# Editing a nanobody against a bacterial NUDIX hydrolase

The starting design is a 119-residue nanobody set against a loop-rich patch of a bacterial NUDIX hydrolase. All structures and outcomes here are computed, and none has been tested at the bench.

Target: MHAQPKLTVDAVVFDGEDRLLLIKRKSAPFKGYYALPGGFVEVGETVEQAACRELMEETGVTAKKPQLVGIYSAPGRDPRGHVVSIAFLMELTKATAKAGDDAAAAEFVTDWRSKQLAFDHNKIVSDAVALRRERRK

Starting nanobody: EVQLVESGGGLVQPGGSLRLSCAASGFTFSSYLMSWVRQAPGKGLEWVSYIEPEDGSTNYADSVKGRFTISRDNSKNTLYLQMNSLRAEDTASYYCARYEVGMSGFSVWGQGTLVTVSS

Backbone model:
């Protein structure tokens, strides 16, 4: 058997009021949990292109200037199997979020610090906050 | 102390069945997504199945769908894997693992139980 890790991306987007863009998962695992917008990288696109595409598809939000937050490659980070995620902190360019057809909800969440997010997404957000703080100094 | 202890492994002929158990202690078992993960000799990890805490939703790797069934008994703090129609390629150490939502993923593991499928 020749198994290979799958590659995904996740997008961290804040608005001007320190709210975090999150989706609400429609499917298991973690149905009903908030999660970062994201998904699988498709053949023929860069990871940055995938992040922008998944963001638009899931939330209707556009953003630019993806800045690498980190590579999340622990073999057990996704209960579905070996999945690597590349996470980006991105600058909002269109502020109005609307849930896409595939998301239960998409919204800028004020109390995101108190939310338990799907997968390892709290870790990703924590790292993104640290990166964001360094940029503003 | 958080512990996961697997049992029920052994030698079984192809086509046979085996039931694995994982006894959990030291935490609120019913609150956690639990999984079976296996490792064949000399190979990497393969995620076999998981079961969610709230609605009991399950998922299976394609390699085991229709043959394996994950279940849990929250009153006994025990996770199960029923393995039917066993094949030589199912030979592996089988690990029980607890998922840490938000941060670490699967960070608490048992010692494993060996399943050998052979004539």
């Amino acid at each position: 058997m020749h198994a290979q890790p799958k590659l995904t991306v996740d997008a961290v987007v804040f608005d001007g009021e320190d709210r975090l863009l999150l989706i609400k998962r429609k499917s298991a695992p973690f149905k009903g949990y908030y999660a970062l917008p994201g998904g699988f990288v498709e053949v023929g696109e860069t990871v940055e292109q995938a992040a922008c595409r998944e963001l638009m598809e899931e939330t209707g939000v556009t953003a630019k200037k993806p800045q690498l937050v980190g590579i999340y490659s622990a073999p057990g980070r996704d209960p579905r199997g070996h999945v690597v995620s590349i996470a980006f902190l991105m600058e909002l360019t269109k502020a109005t979020a609307k849930a896409g057809d595939d998301a239960a909800a998409a919204e800028f969440v004020t109390d995101w610090r108190s939310k338990q997010l799907a997968f390892d997404h709290n870790k990703i957000v924590s790292d993104a906050v640290a990166l964001r703080r360094e940029r503003r100094k | 102390e958080v512990q996961l202890v697997e049992s029920g492994g052994g030698l079984v002929q192809p086509g046979g069945s085996l039931r694995l158990s994982c006894a959990a202690s030291g935490f609120t078992f019913s609150s956690y997504l639990m999984s079976w993960v296996r490792q064949a000799p000399g190979k990497g990890l393969e995620w076999v199945s998981y079961i969610e805490p709230e609605d009991g939703s399950t998922n299976y790797a394609d390699s085991v769908k229709g043959r394996f069934t994950i279940s849990r008994d929250n009153s006994k703090n025990t996770l199960y894997l029923q393995m039917n129609s066993l094949r030589a390629e199912d030979t592996a150490s089988y690990y029980c693992a607890r998922y840490e939502v938000g941060m670490s993923g699967f960070s608490v593991w048992g010692q494993g139980t060996l399943v050998t499928v052979s004539s």

Numbering runs sequentially along each chain, with no antibody scheme applied. The nanobody's framework W47 rests on target P75, R80, G81 and H82. Its CDR1 residue L33 meets target F30 and P79, while CDR2 residues Y50 and E52 gather around target P29. CDR3 stretches from the target's G76–P79 loop, past F30, to the helix at H121–K123.

Each round edits the template, meaning the best design so far, and is compared with it.

## Round 1: E100→W

With E100→W in CDR3, the design ranks far worse. The glutamate only grazes target F119, and the tryptophan variant cannot be placed reliably on the target. So light a contact does not explain the drop, though a bulky ring may disturb the shape of CDR3.

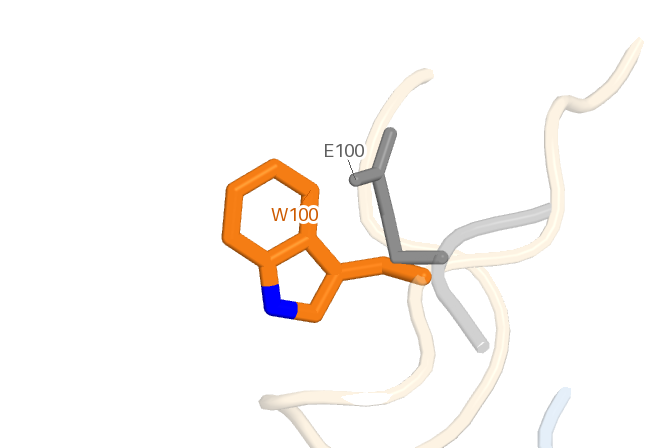
E100→W, with no target residue near enough to draw; close-ups show old side chains in gray, new ones in orange and target residues in blue. These views use one predicted model apiece and draw its polar contacts as dashes; the description keeps to bonds found in a majority of the models.

## Round 2: Y99→R

Predicted binding is much weaker after Y99→R. This CDR3 tyrosine lies against target F30, R77, D78, P79 and F119 and hydrogen-bonds to the R77 backbone. With arginine, the binding mode becomes uncertain. A flexible, charged chain is probably a poor substitute for a flat ring among phenylalanines and a proline.

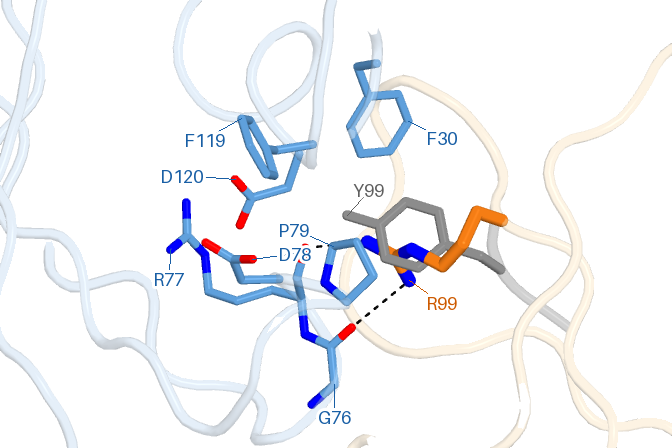
Y99→R with target F30, R77, D78, P79 and F119.

## Round 3: Y50→Q + G102→S

The pair Y50→Q + G102→S ranks far worse. In the template, Y50 covers target P29, P79 and R80, and G102 in CDR3 makes backbone-to-backbone hydrogen bonds with target F119, H121, N122 and K123. The variant finds no dependable placement. Either losing the ring or crowding the glycine's close approach could be responsible.

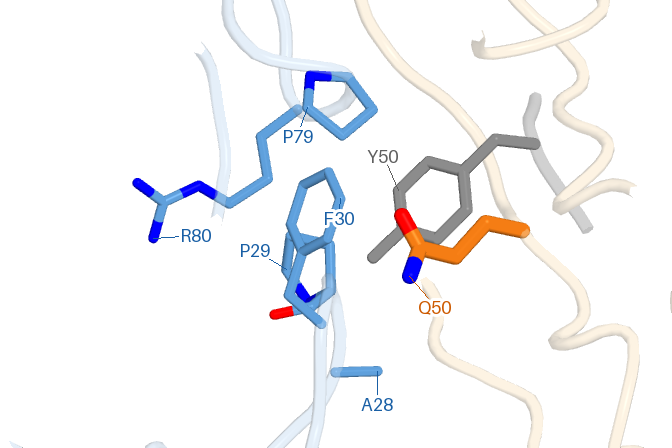
Y50→Q with target A28, P29, F30, P79 and R80.

## Round 4: Y50→T + Y99→R

Y50→T + Y99→R makes predicted binding far weaker. Both tyrosines normally touch target P79, and without them the complex is poorly defined. Y99→R is very costly alone, so this round says little about threonine at position 50.

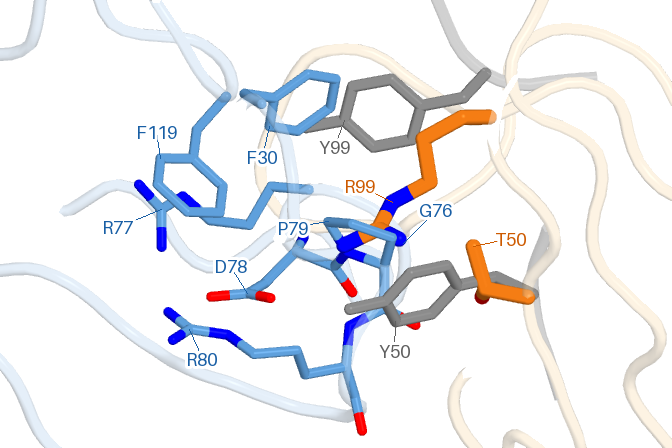
Y50→T + Y99→R, overlaid on the template's pose, with target F30, R77, P79, R80 and F119.

## Round 5: G105→D + F106→Y

The design ranks worse with G105→D + F106→Y in CDR3. G105 skims target G76 and R77, while F106 contacts G76 and P79 and shares a backbone hydrogen bond with G76. The variant's position is unresolved. Added bulk and charge at 105, or a hydroxyl at 106, may suit this loop poorly.

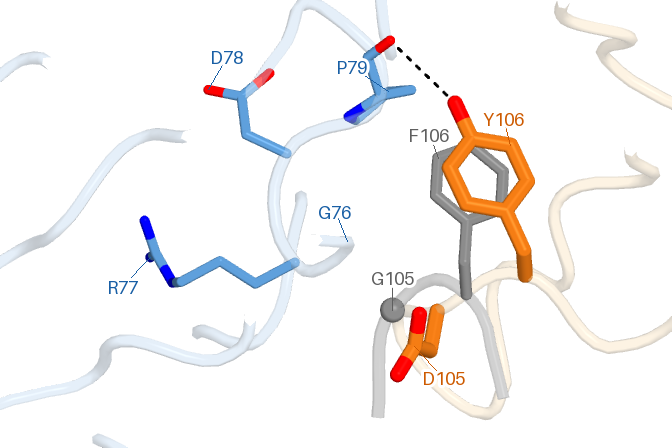
G105→D + F106→Y with target G76, R77, D78 and P79.

## Round 6: V101→I

V101→I leaves the ranking about level. Valine sits against target F30, Y33, Q116 and A118. Isoleucine keeps these and reaches L117, while binder Y99 loses touch with target D78. The patch seems to accept either branched hydrophobic residue, and the starting design remains the template.

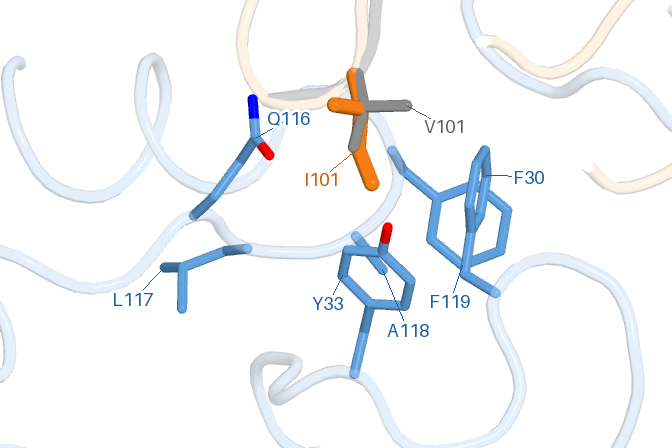
V101→I with target F30, Y33, Q116, L117 and A118.

## Round 7: V101→I + F106→L

Predicted binding is stronger with V101→I + F106→L, which becomes the template. I101 meets the same target residues as the valine. L106 keeps the contact and backbone hydrogen bond with target G76 but gives up P79, and binder M103 slips off target N122.

Since V101→I alone is neutral, the gain points to the leucine or to the pairing. A smaller side chain may settle more easily beside G76, although the contacts show no obvious advantage.

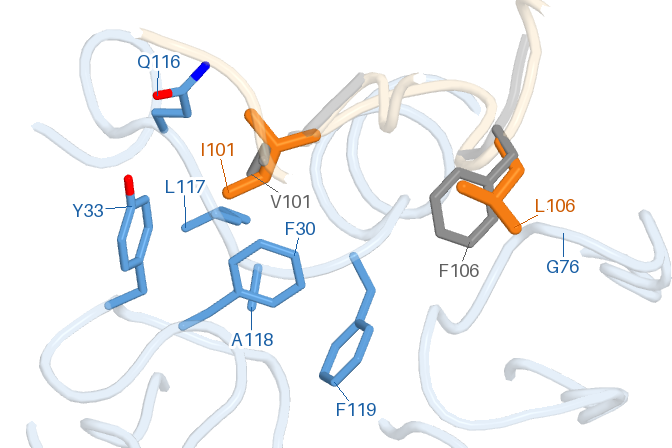
V101→I + F106→L with target F30, Y33, G76, Q116 and A118.

## Round 8: S104→V

The ranking hardly moves with S104→V in CDR3. Serine and valine both just brush target G76 and R77. Nearby, binder G102 recovers a backbone hydrogen bond with target H121 and M103 touches N122 again, but this brings no clear benefit and the edit is not kept.

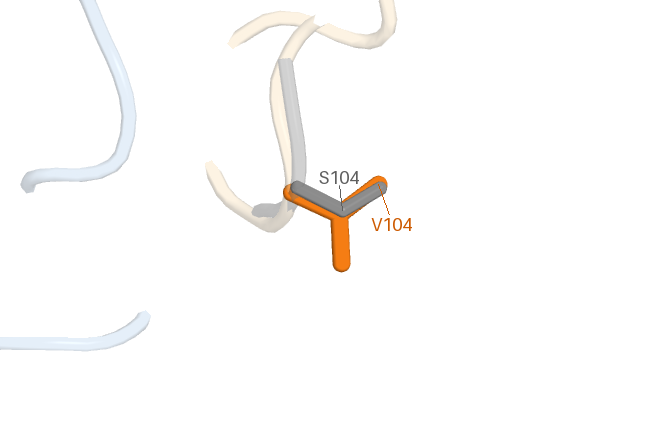
S104→V, with no target residue near enough to draw.

## Round 9: G102→R + L106→N

G102→R + L106→N ranks far below the template. G102 had been bonded to the backbone of target F119, N122 and K123, and L106 to that of G76, but the variant has no trustworthy fit. Arginine may be too large for the glycine's place, and asparagine removes a nonpolar surface. Their effects cannot be separated here.

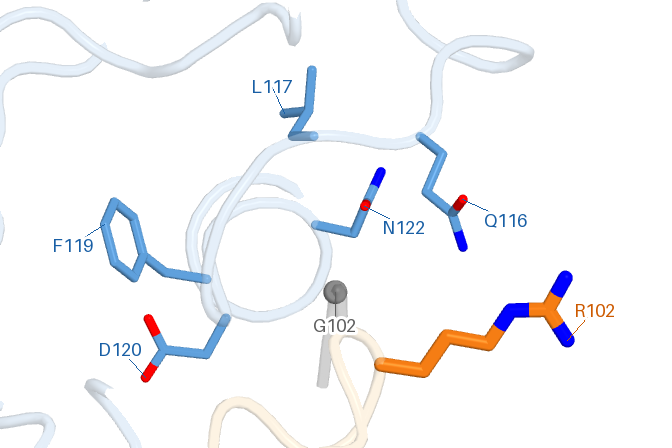
G102→R, overlaid on the template's pose, with target Q116, L117, F119, D120 and N122.

## Round 10: Y99→M

Y99→M sharply weakens predicted binding. The tyrosine lies on target F30, R77 and P79 and bonds to the R77 backbone, whereas methionine leaves the docking uncertain. Together with the arginine result, this suggests that the site needs the ring, its hydroxyl or both, and that a hydrophobic chain is not enough.

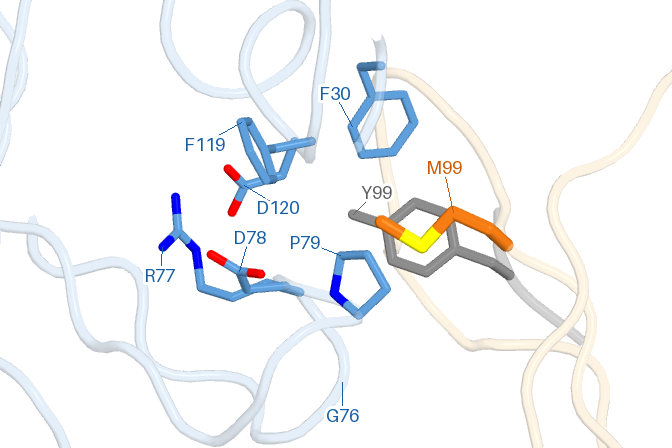
Y99→M with target F30, R77, D78, P79 and F119.

## Round 11: E52→D + G102→N

After E52→D + G102→N, the design ranks far worse. In the template, E52 touches target P29 and G102 bonds to the backbone of F119, N122 and K123. The variant has no settled orientation. The shorter aspartate may fall short of P29, or asparagine may obstruct the backbone approach.

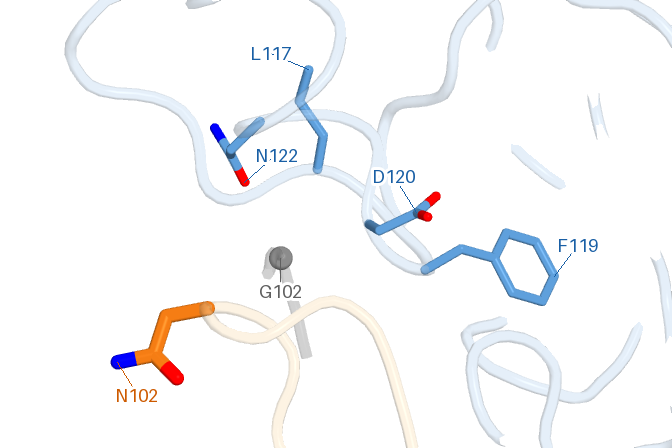
G102→N, overlaid on the template's pose, with target L117, F119, D120 and N122.

## Round 12: M103→Y + S104→V

M103→Y + S104→V ranks better and is carried forward. Methionine touches only target K123, while tyrosine lies against both N122 and K123. V104 stays at the fringe of target G76 and R77, and binder G102 gains backbone hydrogen bonds with target L117 and H121.

S104→V alone makes little difference, so the tyrosine, perhaps aided by the valine, is the likely source. Its broad ring could cover the start of the helix and steady the neighboring glycine.

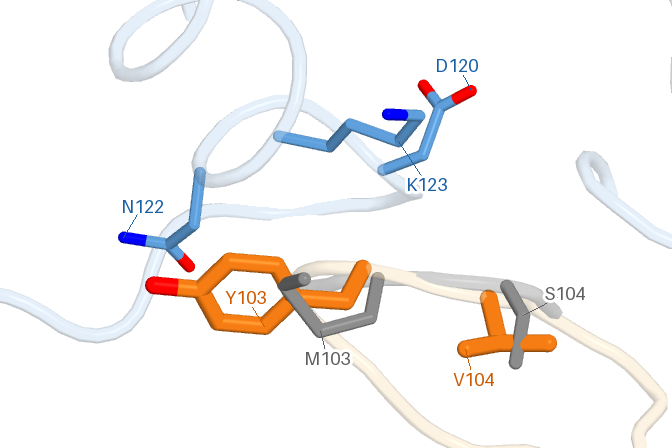
M103→Y + S104→V with target D120, N122 and K123.

## Round 13: G102→N + Y103→P

Predicted binding is far weaker for G102→N + Y103→P. The template pairs the G102 backbone with target L117, F119 and H121–K123 and lays Y103 over N122 and K123. The variant cannot be positioned with any certainty. Asparagine adds bulk, while proline removes the aromatic ring and restricts the backbone, and either could disrupt this turn.

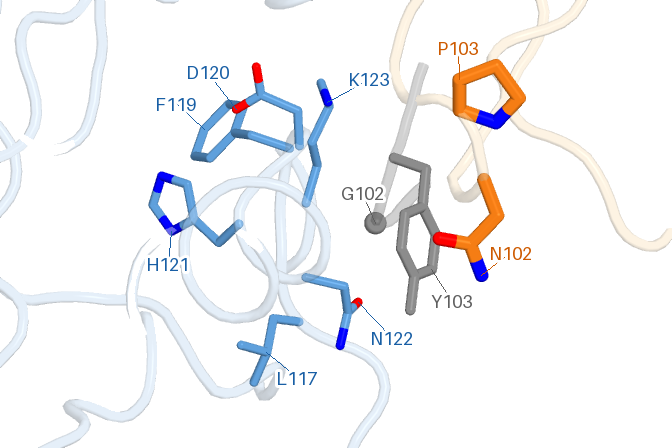
G102→N + Y103→P, overlaid on the template's pose, with target L117, F119 and H121–K123.

## Round 14: E54→G

With E54→G in CDR2, predicted binding is stronger, and this design takes over as the template. Neither residue makes a lasting contact with the target, so contacts do not account for the gain. Glycine might ease the CDR2 turn, or removing a charge beside binder E52 and D55 might help.

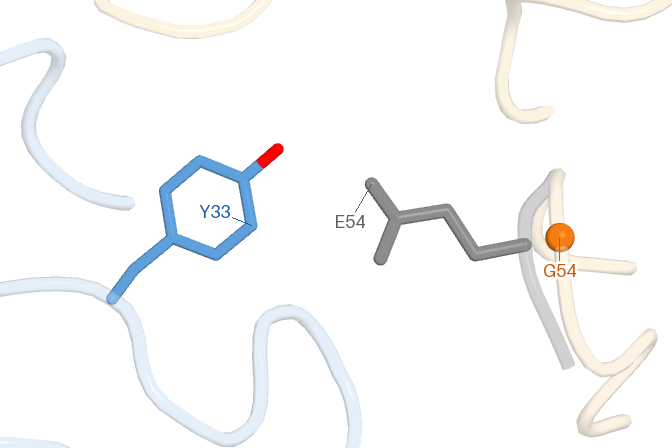
E54→G with target Y33.

## Round 15: G102→L

G102→L ranks far worse. Glycine bonds to the backbone of target F119 and H121–K123, and leucine leaves no well-defined complex. Here the position changes alone, which shows that replacing it can be enough for a large loss. Serine, arginine and asparagine also appear only in much poorer variants, consistent with a spot that has no room for a side chain or needs glycine's backbone freedom.

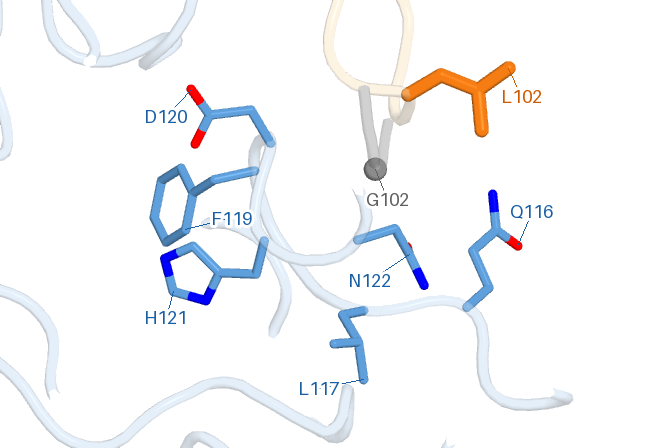
G102→L with target L117, F119, D120, H121 and N122.

## Round 16: Y50→N + L106→H

Y50→N + L106→H gives much weaker predicted binding. Where tyrosine covers target P29, P79 and R80, asparagine only skims the last two. H106 still touches target G76 but lacks the leucine's backbone hydrogen bond. Binder W47 also shifts, leaving target P75 and H82 to contact P79 and bond to its backbone. The nanobody seems to sit differently, though neither edit can be singled out.

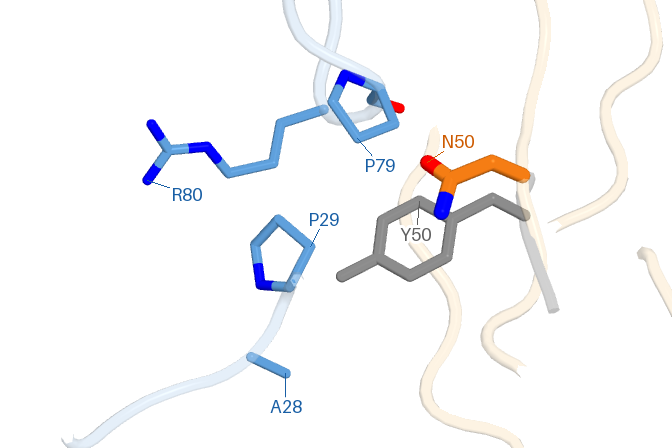
Y50→N with target A28, P29, P79 and R80.

## Round 17: Y99→T + G105→T

The ranking drops steeply with Y99→T + G105→T. In the template, Y99 contacts target F30, R77 and P79 and G105 grazes G76 and R77, but the variant's placement is unreliable. Threonine probably cannot span the tyrosine's site or reach the R77 backbone. That could suffice, so the effect at 105 remains unclear.

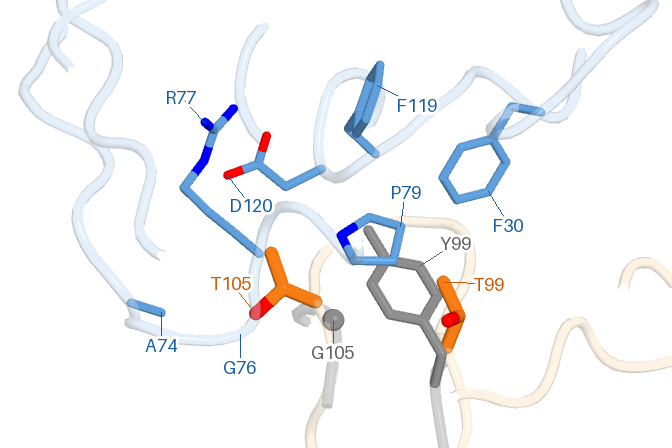
Y99→T + G105→T with target F30, G76, R77, P79 and F119.

## Round 18: S57→H

Predicted binding is essentially unchanged by S57→H in CDR2. Histidine rests against target A28, which serine scarcely reaches. Extra contact at this edge appears to add little, and the template keeps its serine.

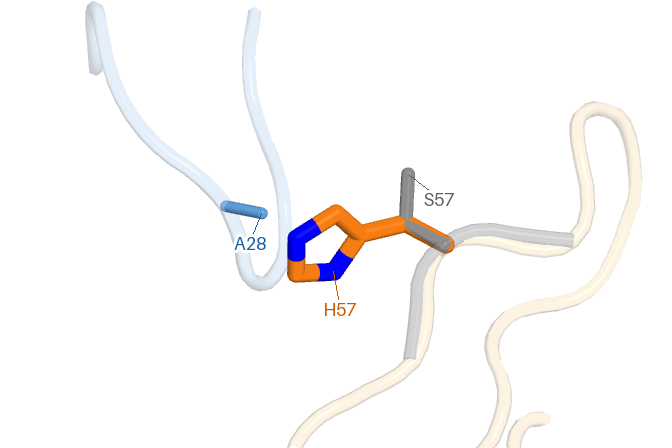
S57→H with target A28.

## The final design

The best design is the template from round 14, carrying E54→G + V101→I + M103→Y + S104→V + F106→L. It ranks far better than the start, and its interface is predicted with confidence.

Final nanobody: EVQLVESGGGLVQPGGSLRLSCAASGFTFSSYLMSWVRQAPGKGLEWVSYIEPGDGSTNYADSVKGRFTISRDNSKNTLYLQMNSLRAEDTASYYCARYEIGYVGLSVWGQGTLVTVSS

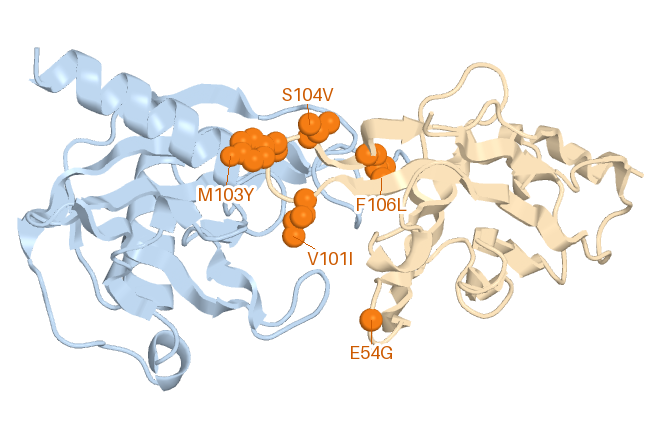
The final complex, with the target in pale blue, the nanobody in pale orange and side chains that differ from the start as orange spheres.

## What this target wants

The predictions favor a binder that covers the target's nonpolar loop residues and hydrogen-bonds to its backbone. The clearest preferences are tyrosine at binder position 99, against target F30, R77 and P79, and glycine at 102, against the backbone of target F119 and H121–K123.

Around these, they favor valine or isoleucine at 101 for the target's F30, Y33 and A118 patch, tyrosine at 103 over N122 and K123, and leucine at 106 beside G76. The last two improve the ranking only as parts of pairs. Glycine at 54 helps without a steady contact, while the edits tried alone at 57 and 104 matter little.

Binder L33, W47, Y50 and E52 complete the modelled interface on the target's P29–F30 and P75–H82 loops. L33 and W47 are untested, and Y50 and E52 change only alongside other edits, so keeping them is the cautious choice.

The predictions argue against replacing Y99, adding a side chain at 102 or putting tryptophan at 100. With less certainty, they also disfavor smaller polar residues at 50, proline at 103, larger residues at 105 and polar ones at 106.